# Mutations in a minibinder modelled against the RNA helicase HrpA

Target, from the gammaproteobacterial ATP-dependent RNA helicase HrpA: MNDITVEIAQKVEEILTFTHTLNQRLKGKMDFTMAFALSDIKSQLSGLVYQGFVQKSGYHRLPDLLRYLQAIDKRIDKLAQDVNRDRAAMLRVEQVQQTYQQLLVKLLKSKPIPDEVAEIRYMIEELRVSLFAQQLGTKYQVSDKRILNLIQQF

Starting 70-residue binder: HRPPPPPPFPSRGDRRRRRRLDRFIRAIDDAAADVIDFIFNGDDFDDDDFADMLRRLRRAFPRLIRRQAA

Predicted structure:
């Protein structure tokens, strides 16, 4: 009998192990040209894996979280090869992130946040996969234009 | 493993199973908290300390799983 609790425990272990590995990769020589990308990755990591993340993300999301961590790993692999390409993609994500943050600030005045607005947070992670690690595939078609258009509807 | 379709309405047995699962998820998050703190705030130079913390978490899983099943 397959138990969902066994699957959750295994996935959490995988996520914690991979997060540790990524954090160790981020250690090392600080290259000024990579500083913005490394800062963005550190911010992303702390937003994916934190105290209470299984409850907050939902256990069905755990395979997605692992794929987002794997996408960070691929981004690090490519970073030294073309820092300018990474910077351009990061700026596209930052625009979407800023627009989403503005929506969240607006909506917090009138709680609660609608579920479809809360989902945009993970659409931004799929955007990151498409821009930094497209070989991993995204769960659905995603672009910065699609997300920005969706945000405007709220 | 395909995700099952959502049930139309939860039965009494479904609600009990959901509450047990929610307690398990809280317990998993609580058990993982020290590992997460070590990853981001601990001494990043000692992989042996991480391996020890992960082994302690892994040893807790069978007990947490048995509690949920009870």
């Amino acid at each position: 009998m397959n138990d969902i609790t066994v699957e959750i425990a295994q996935k959490v272990e995988e996520i914690l192990t991979f997060t540790h590995t990524l954090n160790q990769r981020l250690k090392g020589k600080m290259d000024f040209t990579m500083a913005f990308a490394l800062s963005d990755i550190k911010s992303q990591l702390s937003g994916l894996v934190y105290q209470g993340f299984v409850q907050k993300s939902g256990y069905h999301r755990l395979p997605d979280l692992l794929r987002y961590l794997q996408a960070i790993d691929k981004r690090i692999d490519k970073l030294a090869q073309d820092v300018n390409r990474d910077r351009a993609a990061m700026l596209r994500v930052e625009q979407v992130q800023q627009t989403y943050q503005q929506l969240l600030v607006k909506l917090l005045k009138s709680k609660p946040i609608p579920d479809e607005v809360a989902e945009i947070r993970y659409m931004i992670e799929e955007l990151r996969v498409s821009l930094f690690a497209q070989q991993l595939g995204t769960k659905y078609q995603v672009s910065d234009k699609r997300i920005l258009n969706l945000i405007q509807q709220f | 493993h395909r995700p099952p379709p959502p049930p139309p309405f939860p039965s009494r047995g479904d609600r009990r199973r959901r509450r047990r699962l929610d307690r398990f998820i809280r317990a998993i998050d609580d058990a993982a908290a020290d590992v997460i703190d070590f990853i981001f705030n601990g001494d990043d130079f000692d992989d042996d300390d991480f391996a020890d913390m992960l082994r302690r978490l892994r040893r807790a899983f069978p007990r947490l799983i048995r509690r949920q099943a009870a």

The site runs along a target helix from T5 to K27 and includes L45, S46, the V49–G52 loop and helical residues F53, V54, Q55 and Y59. The binder meets it with two helices joined by a loop. All structures and binding outcomes here are computed, and none is measured. Each mutant is compared with the working design, the best so far, and all mutations are in the binder.

## F45Y, L54M, I65R

Loop residue F45 rests on target K27, while L54 and I65, in helix 2, touch target E13 and T5/V6, respectively. The model predicts essentially unaltered binding, so the working design stays. Y45 hydrogen-bonds to target H20, M54 also reaches L16, and R65 keeps its packing while adding a salt bridge to D3 and a hydrogen bond to T5. These extra contacts bring no evident net gain.

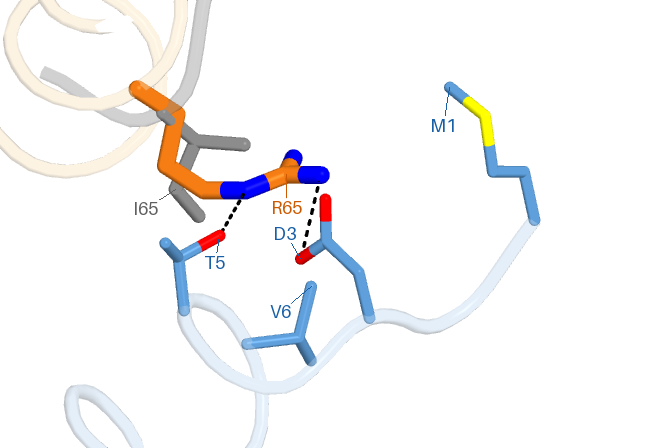
I65R beside target D3, T5 and V6, with the old side chain gray, the new one orange and the target blue. The close-ups each come from a single predicted structure, whose polar contacts are dashed; the description keeps to bonds found in a majority of the models.

## I25H, R58S, F61Y

I25, in helix 1, lies against target V54, Q55 and Y59; in helix 2, R58 forms a salt bridge with target E13 and F61 covers A9. In silico, the mutant looks like a downgrade. H25 adds target I8 and G58, Y61 stays on A9, and S58 hydrogen-bonds to E13. Losing the charge pair, or placing polar histidine on a largely hydrophobic patch, may be responsible.

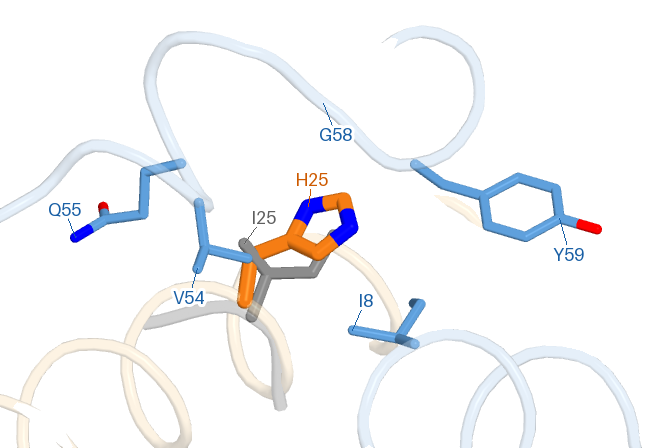
I25H with target I8, V54, Q55 and Y59.

## D29F, F45W, F50H

D29, in helix 1, hydrogen-bonds to the target backbone at F53, V54 and Q55. F45 touches target K27, and F50, in helix 2, contacts T17 and H20. These mutations sharply lower predicted affinity. The binder cannot be placed reliably, so its contacts are unknown. Phenylalanine cannot accept aspartate's hydrogen bonds, which makes D29F a plausible but unproven cause.

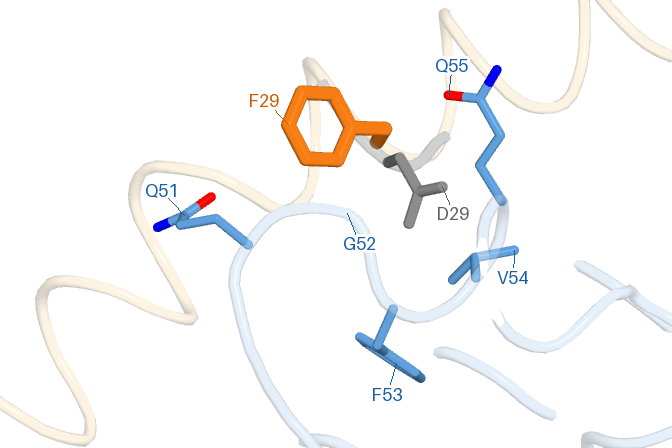
D29F near target G52, F53, V54 and Q55.

## P6E, D44G

P6, in the N-terminal loop, has no persistent target contact, and loop residue D44 only grazes target K27. Modelled binding is about the same, and neither mutation is kept. Neither new residue engages the target, consistent with peripheral positions.

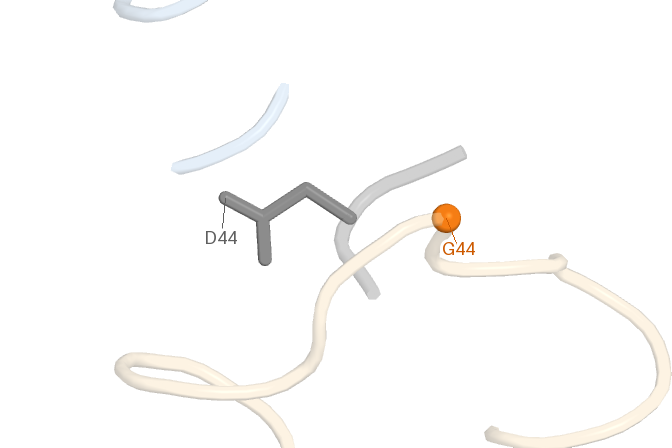
D44G, with the old binder overlaid on the new pose and no target residue near enough to draw.

## F38M, F45Q, L54A

F38, in helix 1, makes no regular target contact, whereas F45 meets target K27 and L54 meets E13. The computed result is a step down. M38 and Q45 remain off the target, and A54 scarcely reaches E13. Reduced packing is a likely explanation, since the bulkier Y45 and M54 were tolerated.

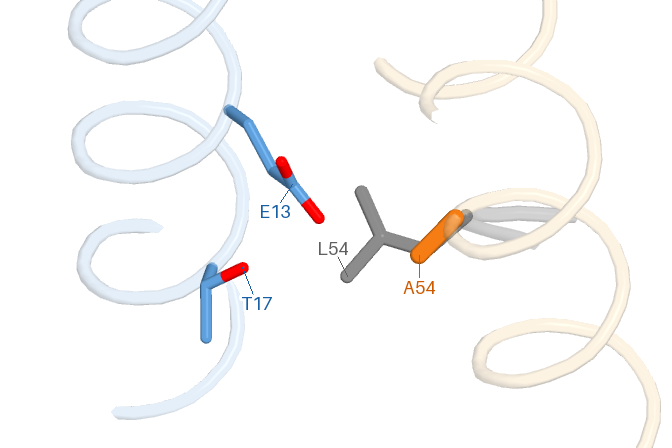
L54A opposite target E13 and T17.

## F24H, I39Y, D47Q

In helix 1, F24 covers target T5 and I8, and I39 sits among L16, T19, H20 and N23. D47, in helix 2, brushes target H20 and Q24. Predicted affinity falls steeply. H24 loses I8; Y39 hydrogen-bonds to the H20 backbone and N23 but leaves L16 and T19; Q47 remains marginal. The new polar bonds apparently cannot replace the lost nonpolar packing.

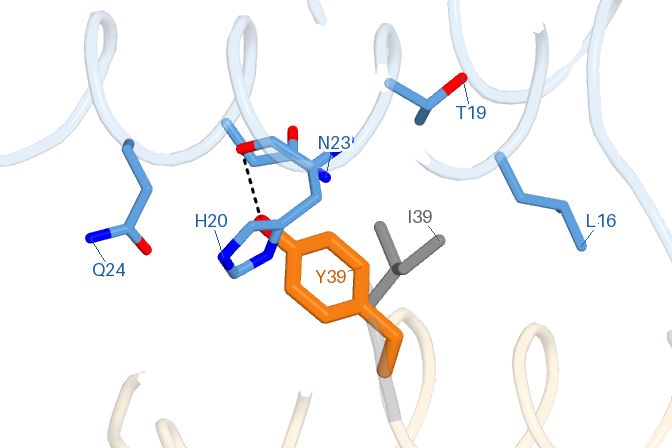
I39Y among target L16, T19, H20 and N23.

## R26V, D44S, F61H

R26, in helix 1, leans on target Q55, D44 skims K27, and F61 covers A9. The model indicates impaired binding. V26 retains Q55, but S44 and H61 have no lasting contact, and binder I65 leaves target T5 and V6. The smaller, more polar ring at 61 may loosen this end of helix 2.

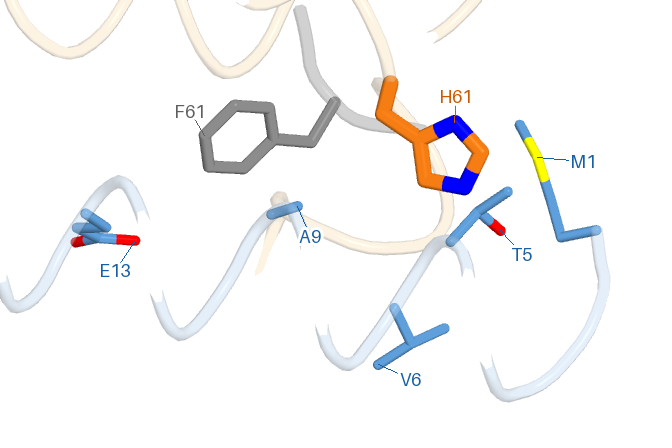
F61H near target T5, V6 and A9.

## D44E, F50I, F61Y

D44 lies at the edge of target K27, F50 spans T17 and H20, and F61 meets A9. This combination looks weaker in silico. E44 is off the target, Y61 keeps A9, and I50 holds only H20, although binder L54 picks up target L16 and T17. Isoleucine may cover this surface less well than a ring, but F61Y, now in a second weaker mutant, could also contribute.

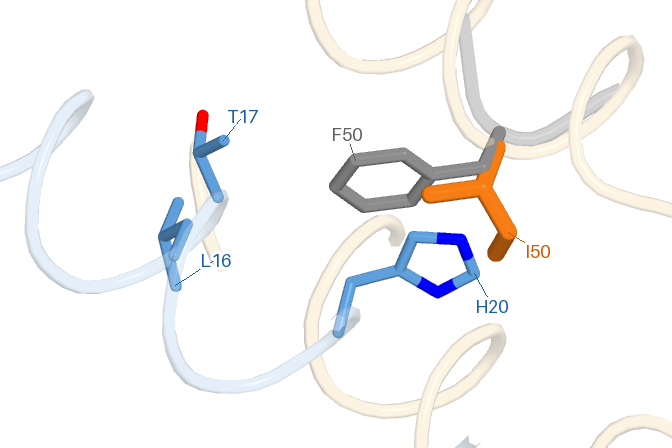
F50I with target L16, T17 and H20.

## P8R, I28V

P8 lies in the N-terminal loop without a steady contact, and I28, in helix 1, touches target A9 and V12. Expected affinity is roughly unchanged, and the working design stands. R8 does not engage, while V28 keeps V12 and loses A9, suggesting that the extra methyl group is dispensable.

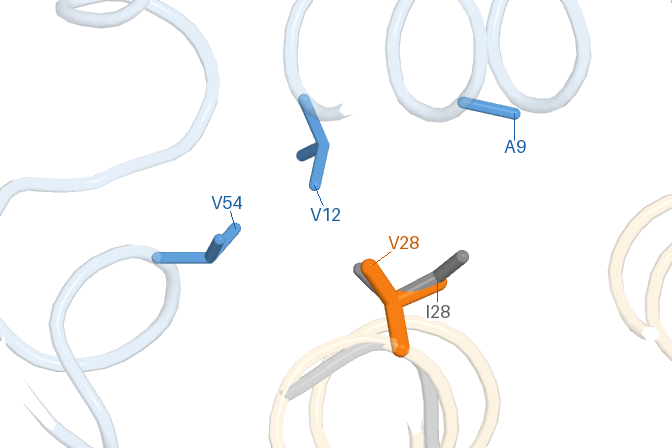
I28V beside target A9, V12 and V54.

## F61M, I65L

F61 lies on target A9, and I65 on T5 and V6. The prediction is for poorer binding. Both replacements keep the same partners, so the contacts do not explain the decline; side-chain shape may matter.

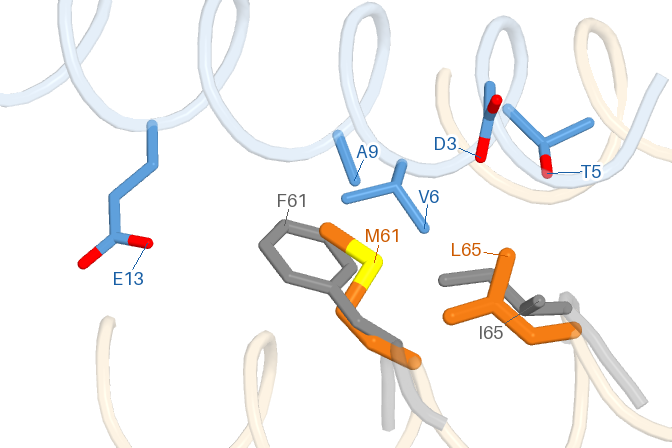
F61M and I65L along target T5, V6 and A9.

## L21I, D29G, R58W

L21, in helix 1, touches target Y59, D29 binds the F53–Q55 backbone, and R58 pairs with E13. Computationally, the mutant is a downgrade. I21 adds target I4, and W58 contacts A9 and hydrogen-bonds to E13, but the salt bridge and all of D29's hydrogen bonds disappear. Binder F61 and I65 also disengage. Loss of the polar anchors probably contributes, and glycine may destabilize helix 1.

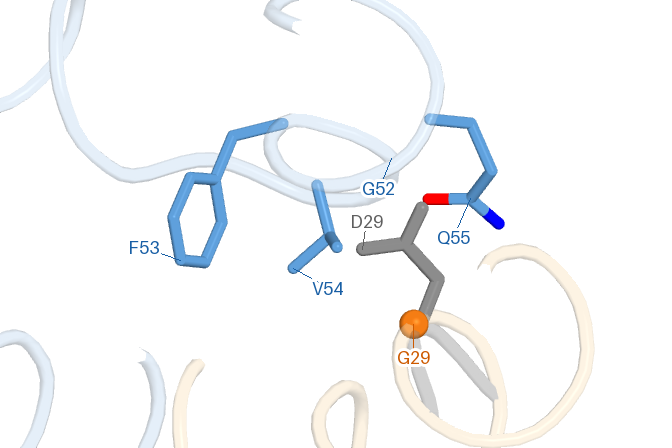
D29G facing target G52, F53, V54 and Q55.

## P5L, D43P, Q68F

Loop residues P5 and D43 have no stable target contact, and Q68, near the end of helix 2, touches target T5. Predicted affinity rises, and this mutant becomes the working design. L5 and F68 make no consistent contact and P43 grazes target K27, while binder D46 gains a hydrogen bond to target H20. Proline may favorably restrain the connecting loop, but no mutation can be credited individually.

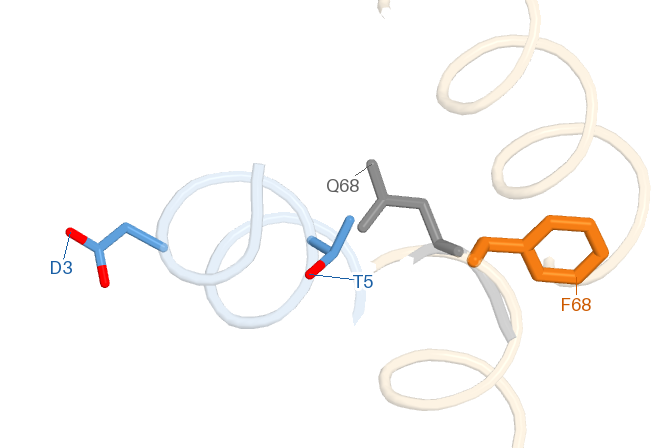
Q68F near target D3 and T5.

## D29H, F61Q

D29 still binds the backbone of target F53, V54 and Q55, and F61 still covers A9. Modelled binding is impaired. H29 keeps only the V54 hydrogen bond, while Q61 touches A9 and bonds to its backbone. Histidine seems an incomplete substitute for a carboxylate that can engage several backbone NH groups, though losing the ring at 61 may also matter.

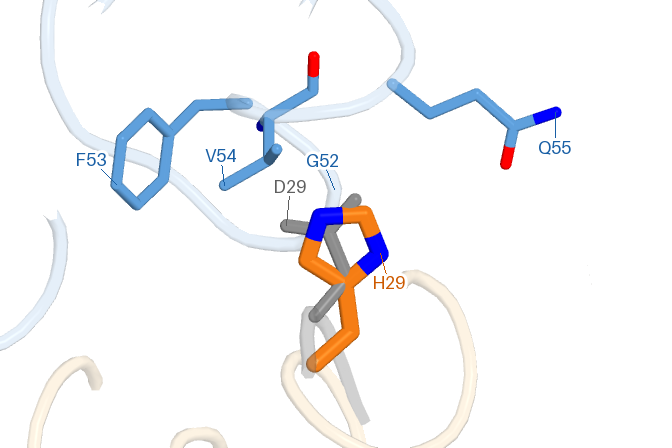
D29H against target G52, F53, V54 and Q55.

## I28V, D46T, L54M

I28 contacts target V12, loop residue D46 hydrogen-bonds to H20, and L54 rests on E13. In silico, the changes make little difference and are not retained. V28 keeps V12, M54 adds L16, and T46 leaves the target. Binder D47 takes over the H20 hydrogen bond, possibly compensating.

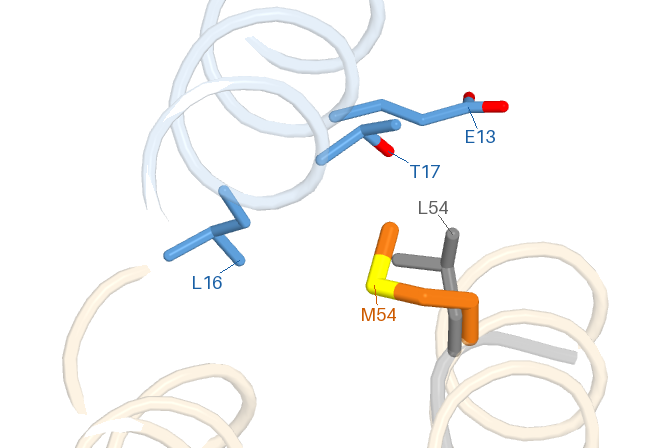
L54M with target E13, L16 and T17.

## L21F, G42D

L21 meets target Y59, and loop residue G42 is just within reach of K27. Predicted affinity increases, and both mutations join the working design. F21 spans target I8 and Y59, while D42 remains marginal. Binder I25 shifts from target Y59 to I8, F45 and D47 engage H20, and V35 and I39 leave L16. The larger ring may fill the hydrophobic patch better, although an effect of D42 on the loop cannot be excluded.

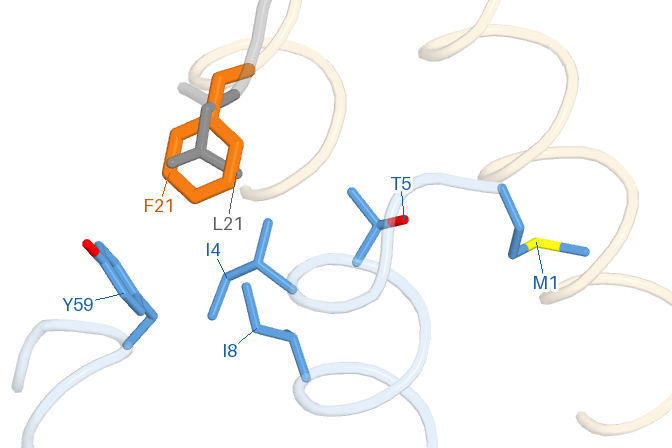
L21F near target I4, I8 and Y59.

## F40V, D42S

F40, in helix 1, bridges target T19 and L45, and D42 lightly touches K27. The model predicts weakened binding. V40 loses both partners and only grazes target V49, S42 disengages, and binder I36 loses target L16 and V49. Valine is probably too short to fill this space.

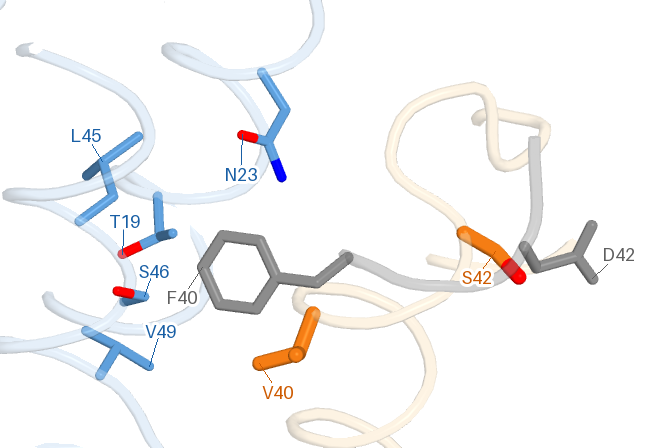
F40V and D42S with target T19, N23, L45 and V49.

## D47Y, I65V

D47 hydrogen-bonds to target H20, and I65 covers T5 and V6. The computed outcome is a downgrade. Y47 lies against H20 and Q24 without the hydrogen bond, and V65 retains both partners. Either the lost bond or the smaller side chain at 65 could account for this.

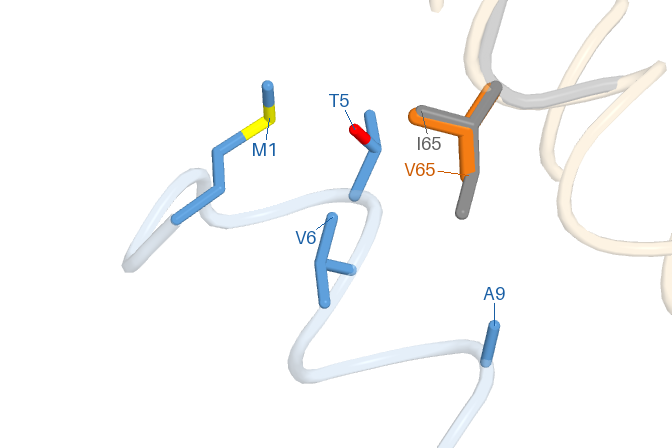
I65V beside target T5, V6 and A9.

## R17P, I39V, D47Y

R17, in helix 1, has no sustained target contact; I39 touches target T19, H20 and N23, and D47 bonds to H20. Expected affinity drops. P17 stays off the target but may disrupt the helix, V39 loses T19, and Y47 again trades its hydrogen bond for packing. The recurrence casts suspicion on D47Y without isolating it.

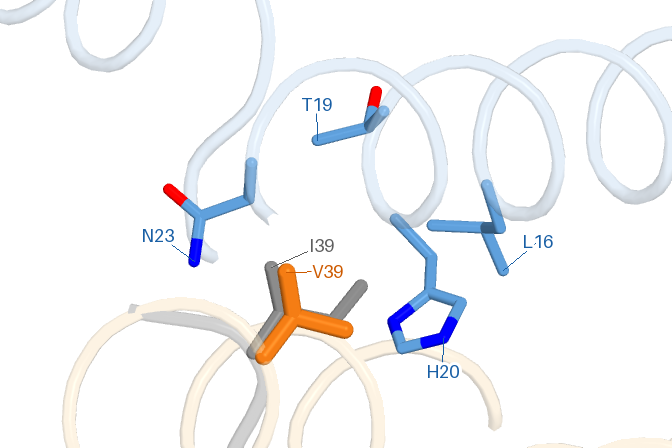
I39V among target T19, H20 and N23.

## Final design

The best design carries P5L, L21F, G42D, D43P and Q68F and is predicted to bind better than the starting binder, with a confidently modelled interface.

Final sequence: HRPPLPPPFPSRGDRRRRRRFDRFIRAIDDAAADVIDFIFNDPDFDDDDFADMLRRLRRAFPRLIRRFAA

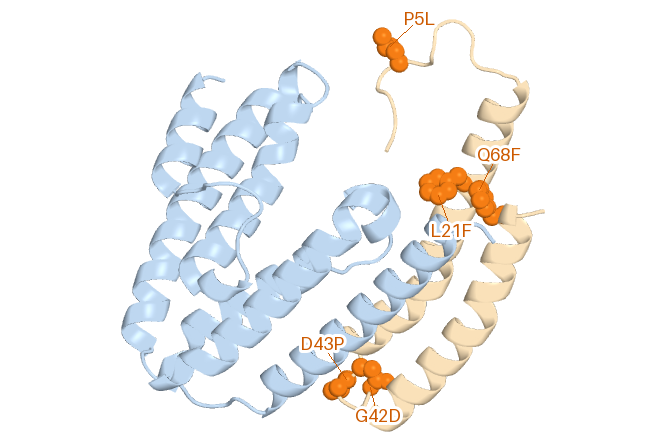
The whole final complex, with the target pale blue, the binder pale orange and side chains that differ from the start as orange spheres.

## What the predictions favor

Because every mutant combines mutations, these preferences are inferences. Along helix 1, the predictions favor hydrophobic side chains: phenylalanines at 21 and 24 around target I8, I25 against V54, I36 between L16 and the V49–F53 segment, and I39 and F40 around T19. I36 was never varied. Along helix 2, they favor F50 over target T17 and H20, leucine or methionine at 54, and F61 over A9; every replacement of F61 came in a mutant predicted to be weaker.

The favored polar residues match specific target groups: D29 for the F53–Q55 backbone, R58 for E13, and an aspartate at 46 or 47 for H20. Valine at 28, tyrosine at 45 and arginine at 65 appear tolerated, and the connecting loop may benefit from P43 and D42.

The predictions argue against replacing D29 or R58, shrinking the side chains at 39, 40, 50 or 54, and trading nonpolar packing at 24 or 39 for polar groups. An added hydrogen bond or salt bridge is not in itself a sign of better predicted binding.